The target is monomethylamine corrinoid protein 2 (mtmC2) from Methanosarcina mazei.

Target sequence: MTNTEIFNKLTNAIVTQDIAGCAKLTQEALDAGISPLDIITKGLSPGMKIIGDKFEAAEIFLPQIMMSGKAMSSAMEILTPELEKTKVEGEEGTGLAITFVAEGDIHDIGHRLVTTMLGANGFDILDLGVDVLNETVIEEAAKRKGQKIILVGSALMTTSMLGQKDLMDRLREENLRDSVKCMFGGAPVSDKWIDEIGADATAENAAEAAKVALNVMK

Starting antibody Fv, numbered sequentially along each chain: VH: QVQLVESGGGVVQPGRSLRLSCAASGFTFSNYGMHWVRQAPGKGLEWVAVISFSGRYKYSVDSVKGRFTISRDNSKNTLFLQMNSLRAEDTAVYYCARHPEYSGYFDYWGQGTTVTVSS VL: QSVLTQPPSVSAAPGQKVTISCSGSSSNIGKNYVSWYQQLPGTAPKLLIYDNNKRPSGIPDRFSGSKSGTSTTLGITGLQTGDEADYYCGAWDSSLSAWVFGGGTKLTVL

Structure prediction before any mutation:
């Protein structure tokens, strides 16, 4: 079975809520010598993107996306120990990633994945969780003024995207904008939006988020 | 300790409405998806509806779609089920149940509240 | 008719072992993790087994779960009179887009 065939099967297992199949294929991919990062970025994450798009389009509903989340979680139970073995040693000054979701219903799956990927790439993590007010993010950044900080926020819906603009405006008002880097992701977030609100970066998926964050923090 | 306490059940005629409540304590309510599950007299368990953490997303079984609405108020740690156009087959004990994130099971259940629909 | 099939009753003496079966299909038990619930007379269901064979904190190891193909089994050893209850299996069904349960098995401890 080729790597492309394995990735397609992993994607399909997420999309069809095949929990047992997803876990089995994940272990088979590891046994075949595929890196944990490639399994996530080329197999699992594309499945979660398809599911999120279908949910936004009302093609599927809450139970399906919850059970796709269970499939992803089952795969991550296998992959997280393997990612920790590849954690970078000797890194200095990578920084602190403060991760959060303004709306937690569905983005919590992606949020947890982004947080895991950032930690695996050498970031210290402060995970604020879900339903996080902009005030809380501002407060945590202010407490740590002078540290290397990246704020990492996610949005699934256009309405939660407007909160990103408010956060950027408040960072400027509090004289914190230059103290932090700001990265936002999620299905509605575009490069044009990032430029418009004056944030630093976006990424298309959780694995790319870690790479982009490392680059931004250089 | 986790507690879920249902209320609002009663005896009503077909076509009437009831609103059930479930008071939650002992955990961070807003971190959990919540469900309603019912049990008709002498029968097994039937899943009814689910609501997401924030209450933004909801889904219910076909037999109650358009008649029942699940909702929550996270500031009051309370889950609700608005039941309209009640039918005799809706007669059951109604339980609220907690769904741990990324799970396929219900880890805590309330004691239930009884709804009887009869003429 | 319940989507998942359980025997309506089983019985055994105190101290003995009993098993309770649950049969489903590829769209539920075959693809998905199974949970088991105990319902003591006049009480709400209580989680006994999740993710096929895992026990929540406080459930003694004389309760066990297993899964093979489209079937699952609850095992109870060292039966006690307090184990007399109805037992339900449950799983997500991807075809129905619903959580489904068995019809329940009444355990009598003689």
């Amino acid at each position: 079975m080729t790597n492309t065939e394995i990735f397609n099967k992993l994607t399909n297992a997420i999309v069809t809520q095949d929990i047992a199949g997803c876990a089995k294929l994940t272990q088979e991919a590891l046994d075949a010598g595929i890196s944990p990062l490639d399994i996530i970025t080329k197999g699992l994450s594309p499945g979660m993107k398809i599911i999120g798009d279908k949910f936004e389009a009302a093609e599927i509903f809450l139970p399906q996306i919850m059970m796709s989340g269970k499939a992803m979680s089952s795969a991550m139970e296998i992959l997280t120990p393997e990612l920790e073995k590849t954690k970078v040693e000797g890194e200095e000054g990578t920084g602190l990633a403060i991760t959060f979701v303004a709306e937690g219903d569905i983005h919590d799956i992606g949020h947890r994945l982004v947080t895991t990927m950032l930690g695996a790439n050498g970031f210290d993590i402060l995970d604020l969780g879900v339903d996080v007010l902009n005030e809380t993010v501002i407060e945590e950044a202010a407490k740590r003024k002078g540290q290397k900080i990246i704020l990492v926020g996610s949005a699934l819906m256009t309405t939660s995207m407007l909160g990103q603009k408010d956060l950027m405006d408040r960072l400027r008002e509090e004289n914190l904008r230059d103290s932090v880097k700001c990265m936002f992701g999620g299905a509605p977030v575009s490069d044009k939006w990032i430029d418009e609100i004056g944030a630093d970066a976006t990424a298309e998926n959780a694995a790319e988020a870690a790479k982009v964050a490392l680059n931004v923090m250089k | 300790q986790v507690q879920l306490v249902e209320s609002g059940g009663g005896v009503v005629q077909p076509g009437r409405s009831l609103r059930l409540s479930c008071a939650a304590s002992g955990f961070t309510f807003s971190n959990y998806g919540m469900h309603w599950v019912r049990q008709a007299p002498g029968k097994g368990l039937e899943w009814v509806a689910v609501i997401s953490f924030s209450g933004r997303y909801k889904y219910s079984v076909d037999s109650v779609k358009g008649r029942f609405t699940i909702s929550r108020d996270n500031s009051k740690n309370t889950l609700f089920l608005q039941m309209n156009s009640l039918r005799a087959e809706d007669t059951a004990v109604y339980y609220c149940a907690r769904h741990p994130e990324y799970s396929g099971y219900f880890d805590y259940w309330g004691q239930g509240t009884t709804v009887t629909v009869s003429s | 008719q319940s989507v998942l099939t359980q025997p309506p009753s089983v019985s055994a003496a105190p101290g003995q072992k009993v098993t309770i079966s649950c049969s489903g299909s590829s769209s539920n038990i075959g693809k998905n993790y199974v949970s088991w619930y105990q319902q003591l007379p006049g009480t709400a269901p209580k989680l006994l087994i999740y993710d096929n064979n895992k026990r929540p904190s406080g459930i003694p190891d004389r309760f066990s779960g297993s899964k093979s193909g489209t079937s699952t089994t609850l095992g109870i050893t060292g039966l006690q009179t307090g184990d007399e209850a109805d037992y339900y299996c449950g799983a997500w069904d991807s075809s129905l887009s619903a959580w489904v349960f068995g019809g329940g098995t009444k355990l009598t401890v003689l």

All structures and binding outcomes here are computed predictions, not measurements.

## Candidate 1

The heavy-chain edits are Y57L/P100Y/E101D, the first in CDR-H2 and the others in CDR-H3. The starting design, which serves as the baseline, has no reliable placement on the target, so the old residues have no assignable contacts.

Predicted binding stays just as poor. The candidate also fails to settle on the target, leaving no contacts to interpret, and the edits are dropped.

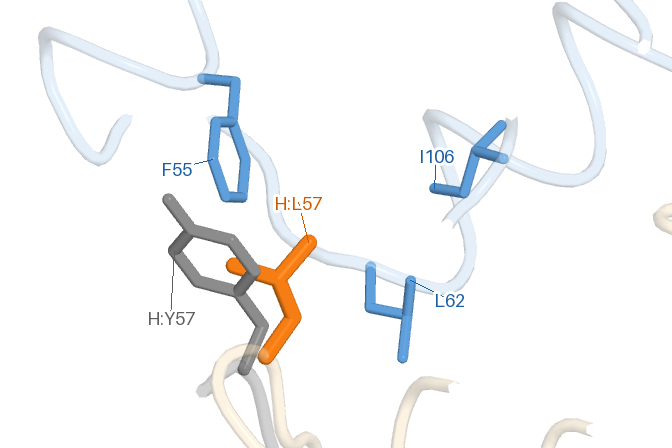
Heavy-chain Y57L near target Phe55, Leu62 and Ile106, with the old binder overlaid on the new pose, the old side chain gray, the new one orange and target residues blue. These views use one predicted model apiece and draw its polar contacts as dashes; a bond that most other predictions lack is treated as absent in the text.

## Candidate 2

Heavy-chain Y102W enlarges a CDR-H3 aromatic, and light-chain W92I replaces a CDR-L3 aromatic with a branched aliphatic. Neither old residue has a known partner in the unplaced baseline.

The pair is computed to be neutral. The antibody still has no dependable binding mode, so little can be learned about either position. The baseline stands.

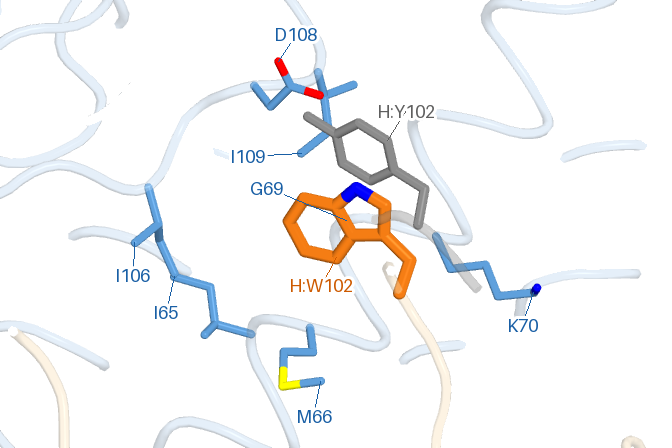
Heavy-chain Y102W among target residues including Met66, Lys70, Ile106 and Asp108.

## Candidate 3

Heavy-chain S54T/P100Y/E101D combines the earlier CDR-H3 pair with an extra methyl group in CDR-H2. Again, the old residues have no contacts to compare.

Predicted affinity rises, and all three edits enter the baseline. Heavy-chain Thr54 hydrogen-bonds to target Asp105 through both backbone and side chain, and rests against target Asp105 and Asp131. Heavy-chain Asp101 forms a salt bridge with target Arg112, while heavy-chain Tyr100 has no consistent partner.

Threonine's branched side chain may steady CDR-H2 beside the acidic patch. The CDR-H3 pair did not help alongside Y57L, which suggests a role for Thr54, for retaining Tyr57, or for both.

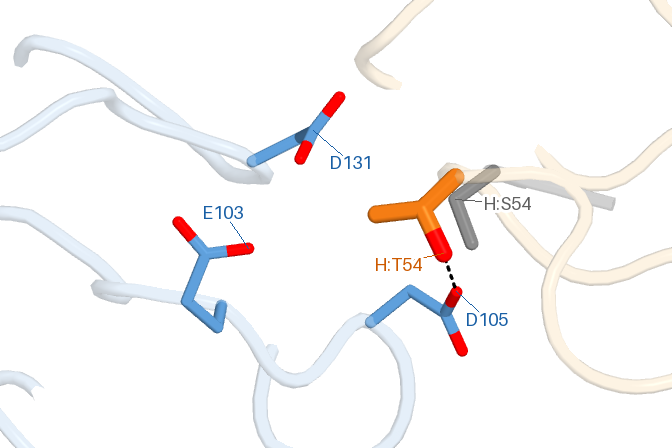
Heavy-chain S54T beside target Glu103, Asp105 and Asp131.

## Candidate 4

The heavy-chain edits are N31R/T54H/R56S. In the baseline, Asn31 of CDR-H1 grazes target Val130, Thr54 hydrogen-bonds to target Asp105, and Arg56 of CDR-H2 forms a salt bridge with target Glu103.

Affinity is expected to stay about level, so the baseline is kept. Heavy-chain Arg31 lies more fully against target Val130. Heavy-chain His54 contacts target Gly104 and Asp105, hydrogen-bonding to the Gly104 backbone, while heavy-chain Ser56 makes no lasting contact. Gains may offset the lost salt bridge, or that bridge may contribute little.

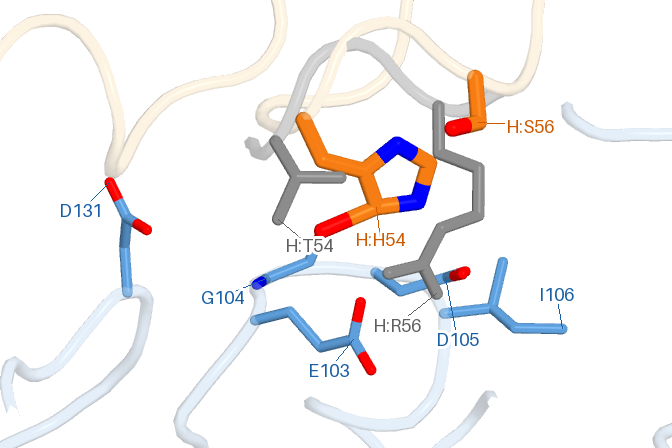
Heavy-chain T54H/R56S with target Glu103, Gly104, Asp105, Ile106 and Asp131.

## Candidate 5

Heavy-chain H99Y changes a single CDR-H3 residue, a histidine that sits against target Met66.

This edit is predicted to boost binding and is carried forward. Heavy-chain Tyr99 meets the same methionine, so no new partner explains the gain. A plausible reason is that its larger ring offers a better surface for the flexible, sulfur-containing side chain.

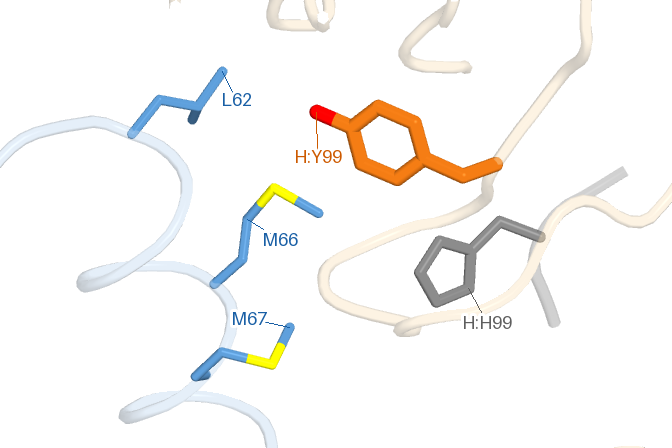
Heavy-chain H99Y near target Leu62, Met66 and Met67.

## Candidate 6

Heavy-chain N31S/T54H/Y108V alters all three heavy-chain loops. Asn31 brushes target Val130, Thr54 now leans on target Ile106, and Tyr108 of CDR-H3 has no regular target contact.

Predicted affinity hardly moves, and the edits are set aside. Heavy-chain His54 reaches target Gly104, Ile106 and Asp131, whereas heavy-chain Ser31 and Val108 have no steady partners. Elsewhere, heavy-chain Arg56 gains a salt bridge to target Glu103, and heavy-chain Tyr102 a hydrogen bond to the backbone of target Ile106. These polar links may only repay the cost of displacing water.

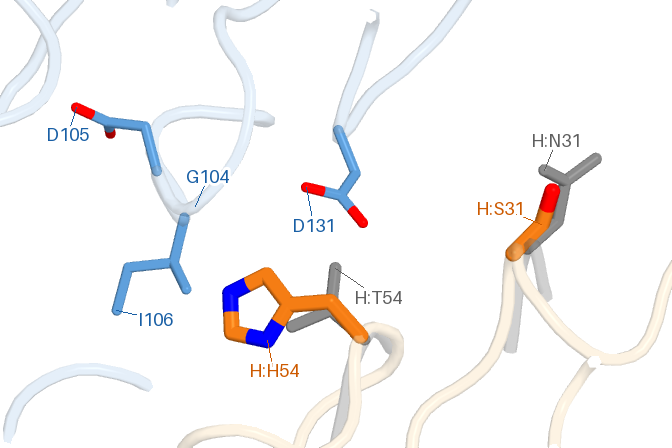
Heavy-chain N31S/T54H with target Gly104, Asp105, Ile106 and Asp131, the old binder overlaid on the new pose.

## Candidate 7

Heavy-chain T54H/G104A/Y108V is combined with light-chain S35Y/G90Q. Heavy-chain Thr54 contacts target Ile106, and heavy-chain Gly104 in CDR-H3 just reaches target Met67. Heavy-chain Tyr108 and light-chain Ser35 (CDR-L1) and Gly90 (CDR-L3) do not consistently engage the target.

The set is computed to make little difference, and the baseline holds. Heavy-chain His54 keeps the contact with target Ile106 and hydrogen-bonds to the backbone of target Gly104. Heavy-chain Ala104 settles against target Met67, and light-chain Tyr35 skims target Lys70. Heavy-chain Tyr57, Tyr100 and Tyr102 also gain contacts with target Met157, Arg112 and Ile106, respectively. The contacts do not explain why this fuller interface brings no benefit.

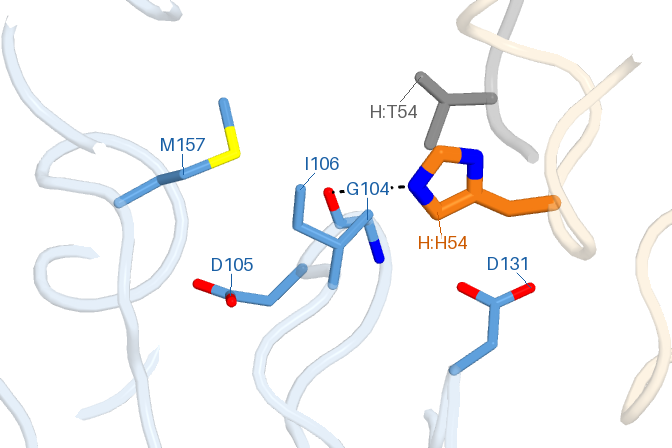
Heavy-chain T54H with target Gly104, Asp105, Ile106, Asp131 and Met157.

## Candidate 8

Heavy-chain T54S/Y99F removes a methyl from Thr54, which touches target Ile106, and a hydroxyl from Tyr99, which touches target Met66.

The pair is predicted to destabilize the complex severely and is discarded. The antibody no longer has a reliable placement. Serine may provide too little bulk to support CDR-H2, or the tyrosine hydroxyl may matter in a way the target contacts do not show. The two effects cannot be separated.

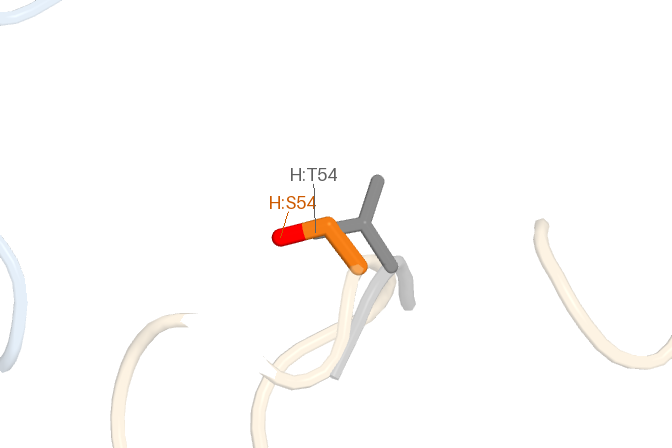
Heavy-chain T54S, with the old binder overlaid on the new pose and no target residue near enough to draw.

## Candidate 9

The heavy-chain edits are T54S/Y57F/Y100S. Thr54 lies against target Ile106, Tyr57 lies against target Phe55 and Leu62, and Tyr100 has no persistent target contact.

Predicted affinity falls sharply, so the baseline remains. Once more, no trustworthy binding mode emerges. T54S is shared with the previous candidate and is therefore a suspect, but both candidates also remove a tyrosine hydroxyl from the interface. Losing Tyr100 could additionally alter the shape of CDR-H3.

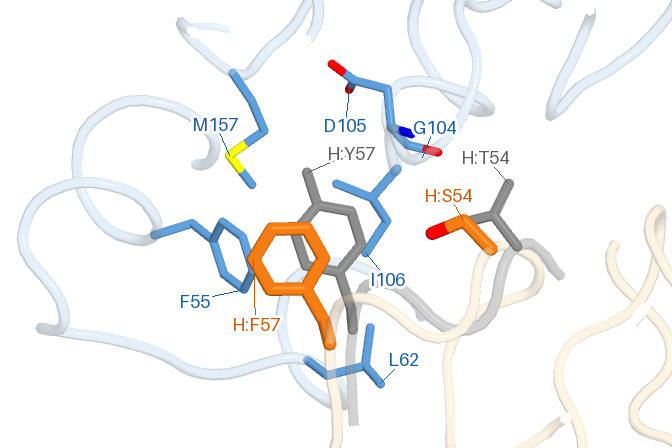
Heavy-chain T54S/Y57F near target residues including Phe55, Leu62, Asp105 and Ile106, the old binder overlaid on the new pose.

## Candidate 10

The heavy-chain edits are N31R/G33V/T54H/Y105A/Y108V. Asn31 lightly touches target Val130, and Thr54 rests on target Ile106. Gly33 in CDR-H1 and Tyr105 and Tyr108 in CDR-H3 have no stable target partners.

Together the edits are expected to enhance affinity, and all join the baseline. Heavy-chain Val33 now presses against target Met66. Heavy-chain His54 contacts target Asp105 and Asp131, with a backbone hydrogen bond to Asp105. Heavy-chain Arg31 only grazes target Leu128 and Val130, and heavy-chain Ala105 and Val108 stay unengaged. Heavy-chain Tyr102 gives up packing against target Met66, Gly69 and Lys70 and gains a backbone hydrogen bond to that lysine.

N31R, T54H and Y108V have each appeared in neutral combinations, which points toward G33V or Y105A. Better hydrophobic enclosure of target Met66 by valine is an attractive explanation, although no edit is isolated.

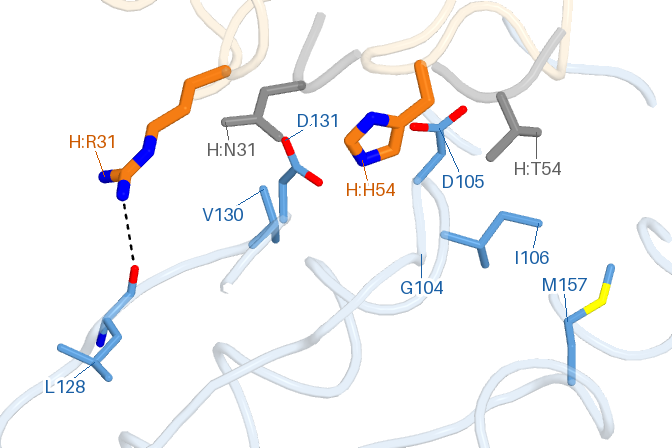
Heavy-chain N31R/T54H with target residues including Asp105, Leu128, Val130 and Asp131.

## Candidate 11

Light-chain Y33V shrinks a CDR-L1 residue whose ring lies across target Ile19, Ala20 and Ser74.

Predicted binding is essentially unchanged, and the edit is not kept. Light-chain Val33 contacts target Lys70 instead. Heavy-chain Arg31 and His54 gain hydrogen bonds with target Asp127 and Asp131, respectively, while light-chain Ser97 loses its bond to target Gln64. Small adjustments across the interface seem to compensate for the missing ring.

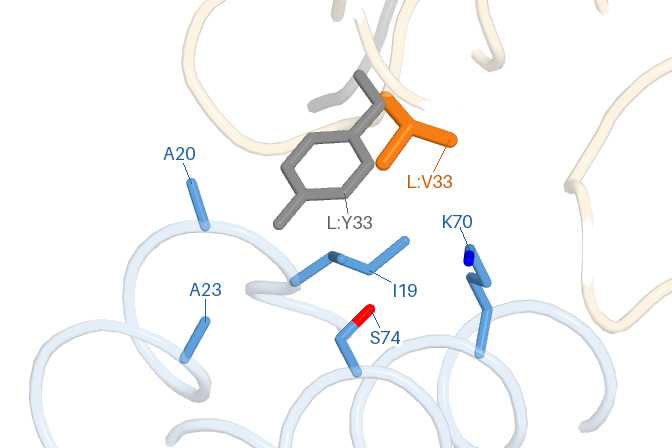
Light-chain Y33V with target Ile19, Ala20, Ala23, Lys70 and Ser74.

## Candidate 12

Heavy-chain K58I replaces a charged CDR-H2 residue that makes only glancing contact with target Leu62.

The computed effect is negligible, and lysine stays. Heavy-chain Ile58 touches the leucine just as lightly, so the position is probably too peripheral to reward hydrophobicity. Heavy-chain Ser30 and Arg31 gain hydrogen bonds with target Asp131, while heavy-chain Tyr102 loses its packing against target Arg112.

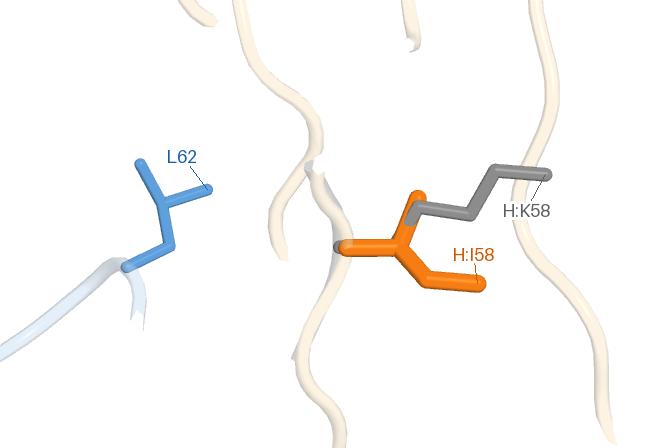
Heavy-chain K58I beside target Leu62.

## Candidate 13

Heavy-chain V33A/R56S is paired with light-chain S35Y. Heavy-chain Val33 sits against target Met66, heavy-chain Arg56 skims target Glu103, Gly104 and Asp105, and light-chain Ser35 has no regular partner.

The combination is predicted to diminish binding and is dropped. Heavy-chain Ala33 scarcely reaches target Met66, heavy-chain Ser56 loses touch with the target, and light-chain Tyr35 brushes target Lys70. Heavy-chain contacts appear with target Pro63 and Glu103, but light-chain Lys31 loses hydrogen bonds to target Thr16 and Ile19, as does light-chain Ser97 to target Gln64. Looser packing around the methionine is a likely contributor, though the edits are not tested separately.

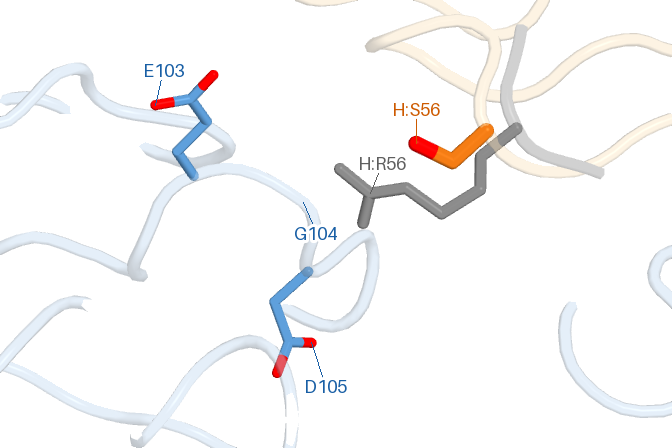
Heavy-chain R56S near target Glu103, Gly104 and Asp105.

## Candidate 14

Heavy-chain R56S now accompanies light-chain S35Y/G90Q. Heavy-chain Arg56 lightly contacts the target from Glu103 to Asp105, and neither light-chain residue has a consistent partner.

The complex is predicted to be about as stable as the baseline, which is retained. Heavy-chain Ser56 makes a backbone hydrogen bond to target Asp105, light-chain Tyr35 grazes target Lys70, and light-chain Gln90 remains unengaged. Because R56S and S35Y are tolerated here, V33A becomes the likeliest cause of the previous loss, unless G90Q is compensating.

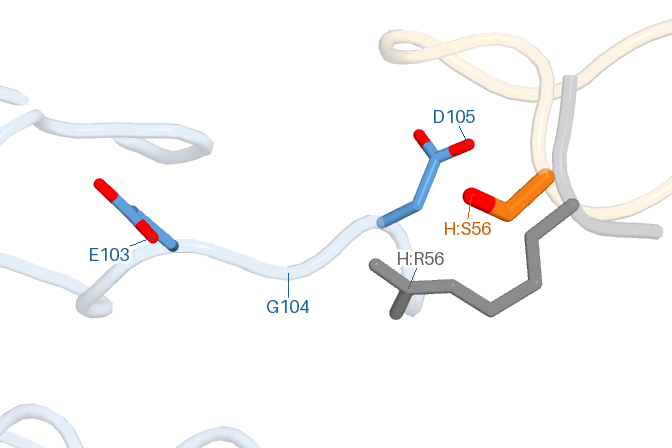
Heavy-chain R56S alongside target Glu103, Gly104 and Asp105.

## Final design and what the predictions favor

Candidate 10 is the best design, carrying heavy-chain N31R/G33V/S54H/H99Y/P100Y/E101D/Y105A/Y108V relative to the start, with no light-chain edits. Its predicted binding is far better than that of the start, and its interface is modelled with moderate confidence.

Final sequence: VH: QVQLVESGGGVVQPGRSLRLSCAASGFTFSRYVMHWVRQAPGKGLEWVAVISFHGRYKYSVDSVKGRFTISRDNSKNTLFLQMNSLRAEDTAVYYCARYYDYSGAFDVWGQGTTVTVSS VL: QSVLTQPPSVSAAPGQKVTISCSGSSSNIGKNYVSWYQQLPGTAPKLLIYDNNKRPSGIPDRFSGSKSGTSTTLGITGLQTGDEADYYCGAWDSSLSAWVFGGGTKLTVL

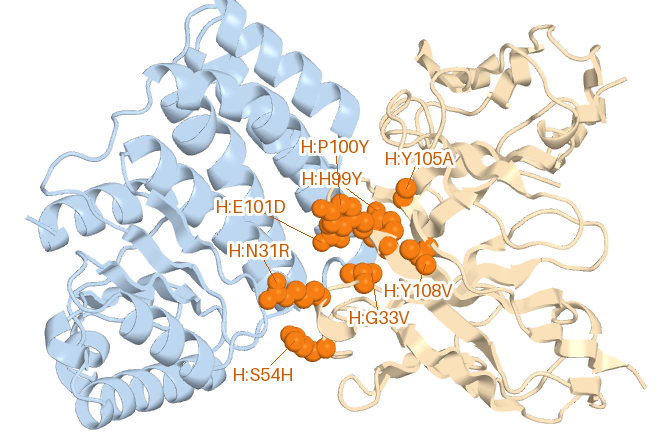
The final complex, with the target pale blue, the binder pale orange and side chains that differ from the start as orange spheres.

The predictions favor hydrophobic and aromatic cover over target Leu62, Pro63, Met66 and Met67. Tyrosine at heavy-chain position 99 has the clearest support, from a single edit, and valine at heavy-chain position 33 has indirect support. Heavy-chain Val50, Tyr57 and Tyr59 and light-chain Trp92 and Trp99 complete this surface.

Beside it, target Asp105 takes hydrogen bonds from heavy-chain Ser52 and the backbones of heavy-chain Phe53 and His54. Either threonine or histidine appears acceptable at position 54. At the rim, light-chain Asp51 and Lys54 form salt bridges with target Lys70 and Glu77, light-chain Lys31 hydrogen-bonds to the target backbone around Ile19, and heavy-chain Tyr102 engages target Lys70 and Arg112. Charge matching is imperfect, since heavy-chain Asp101 lies near target Asp108 and light-chain Asp51 near target Glu77.

The substitutions tried at heavy-chain positions 56 and 58 and light-chain position 33 can be tolerated but show no predicted gain, and extra contacts alone are a poor guide. The predictions argue against combinations that trim the central heavy-chain residues: those with alanine at 33, and especially those with serine at 54 together with phenylalanine at 57 or 99.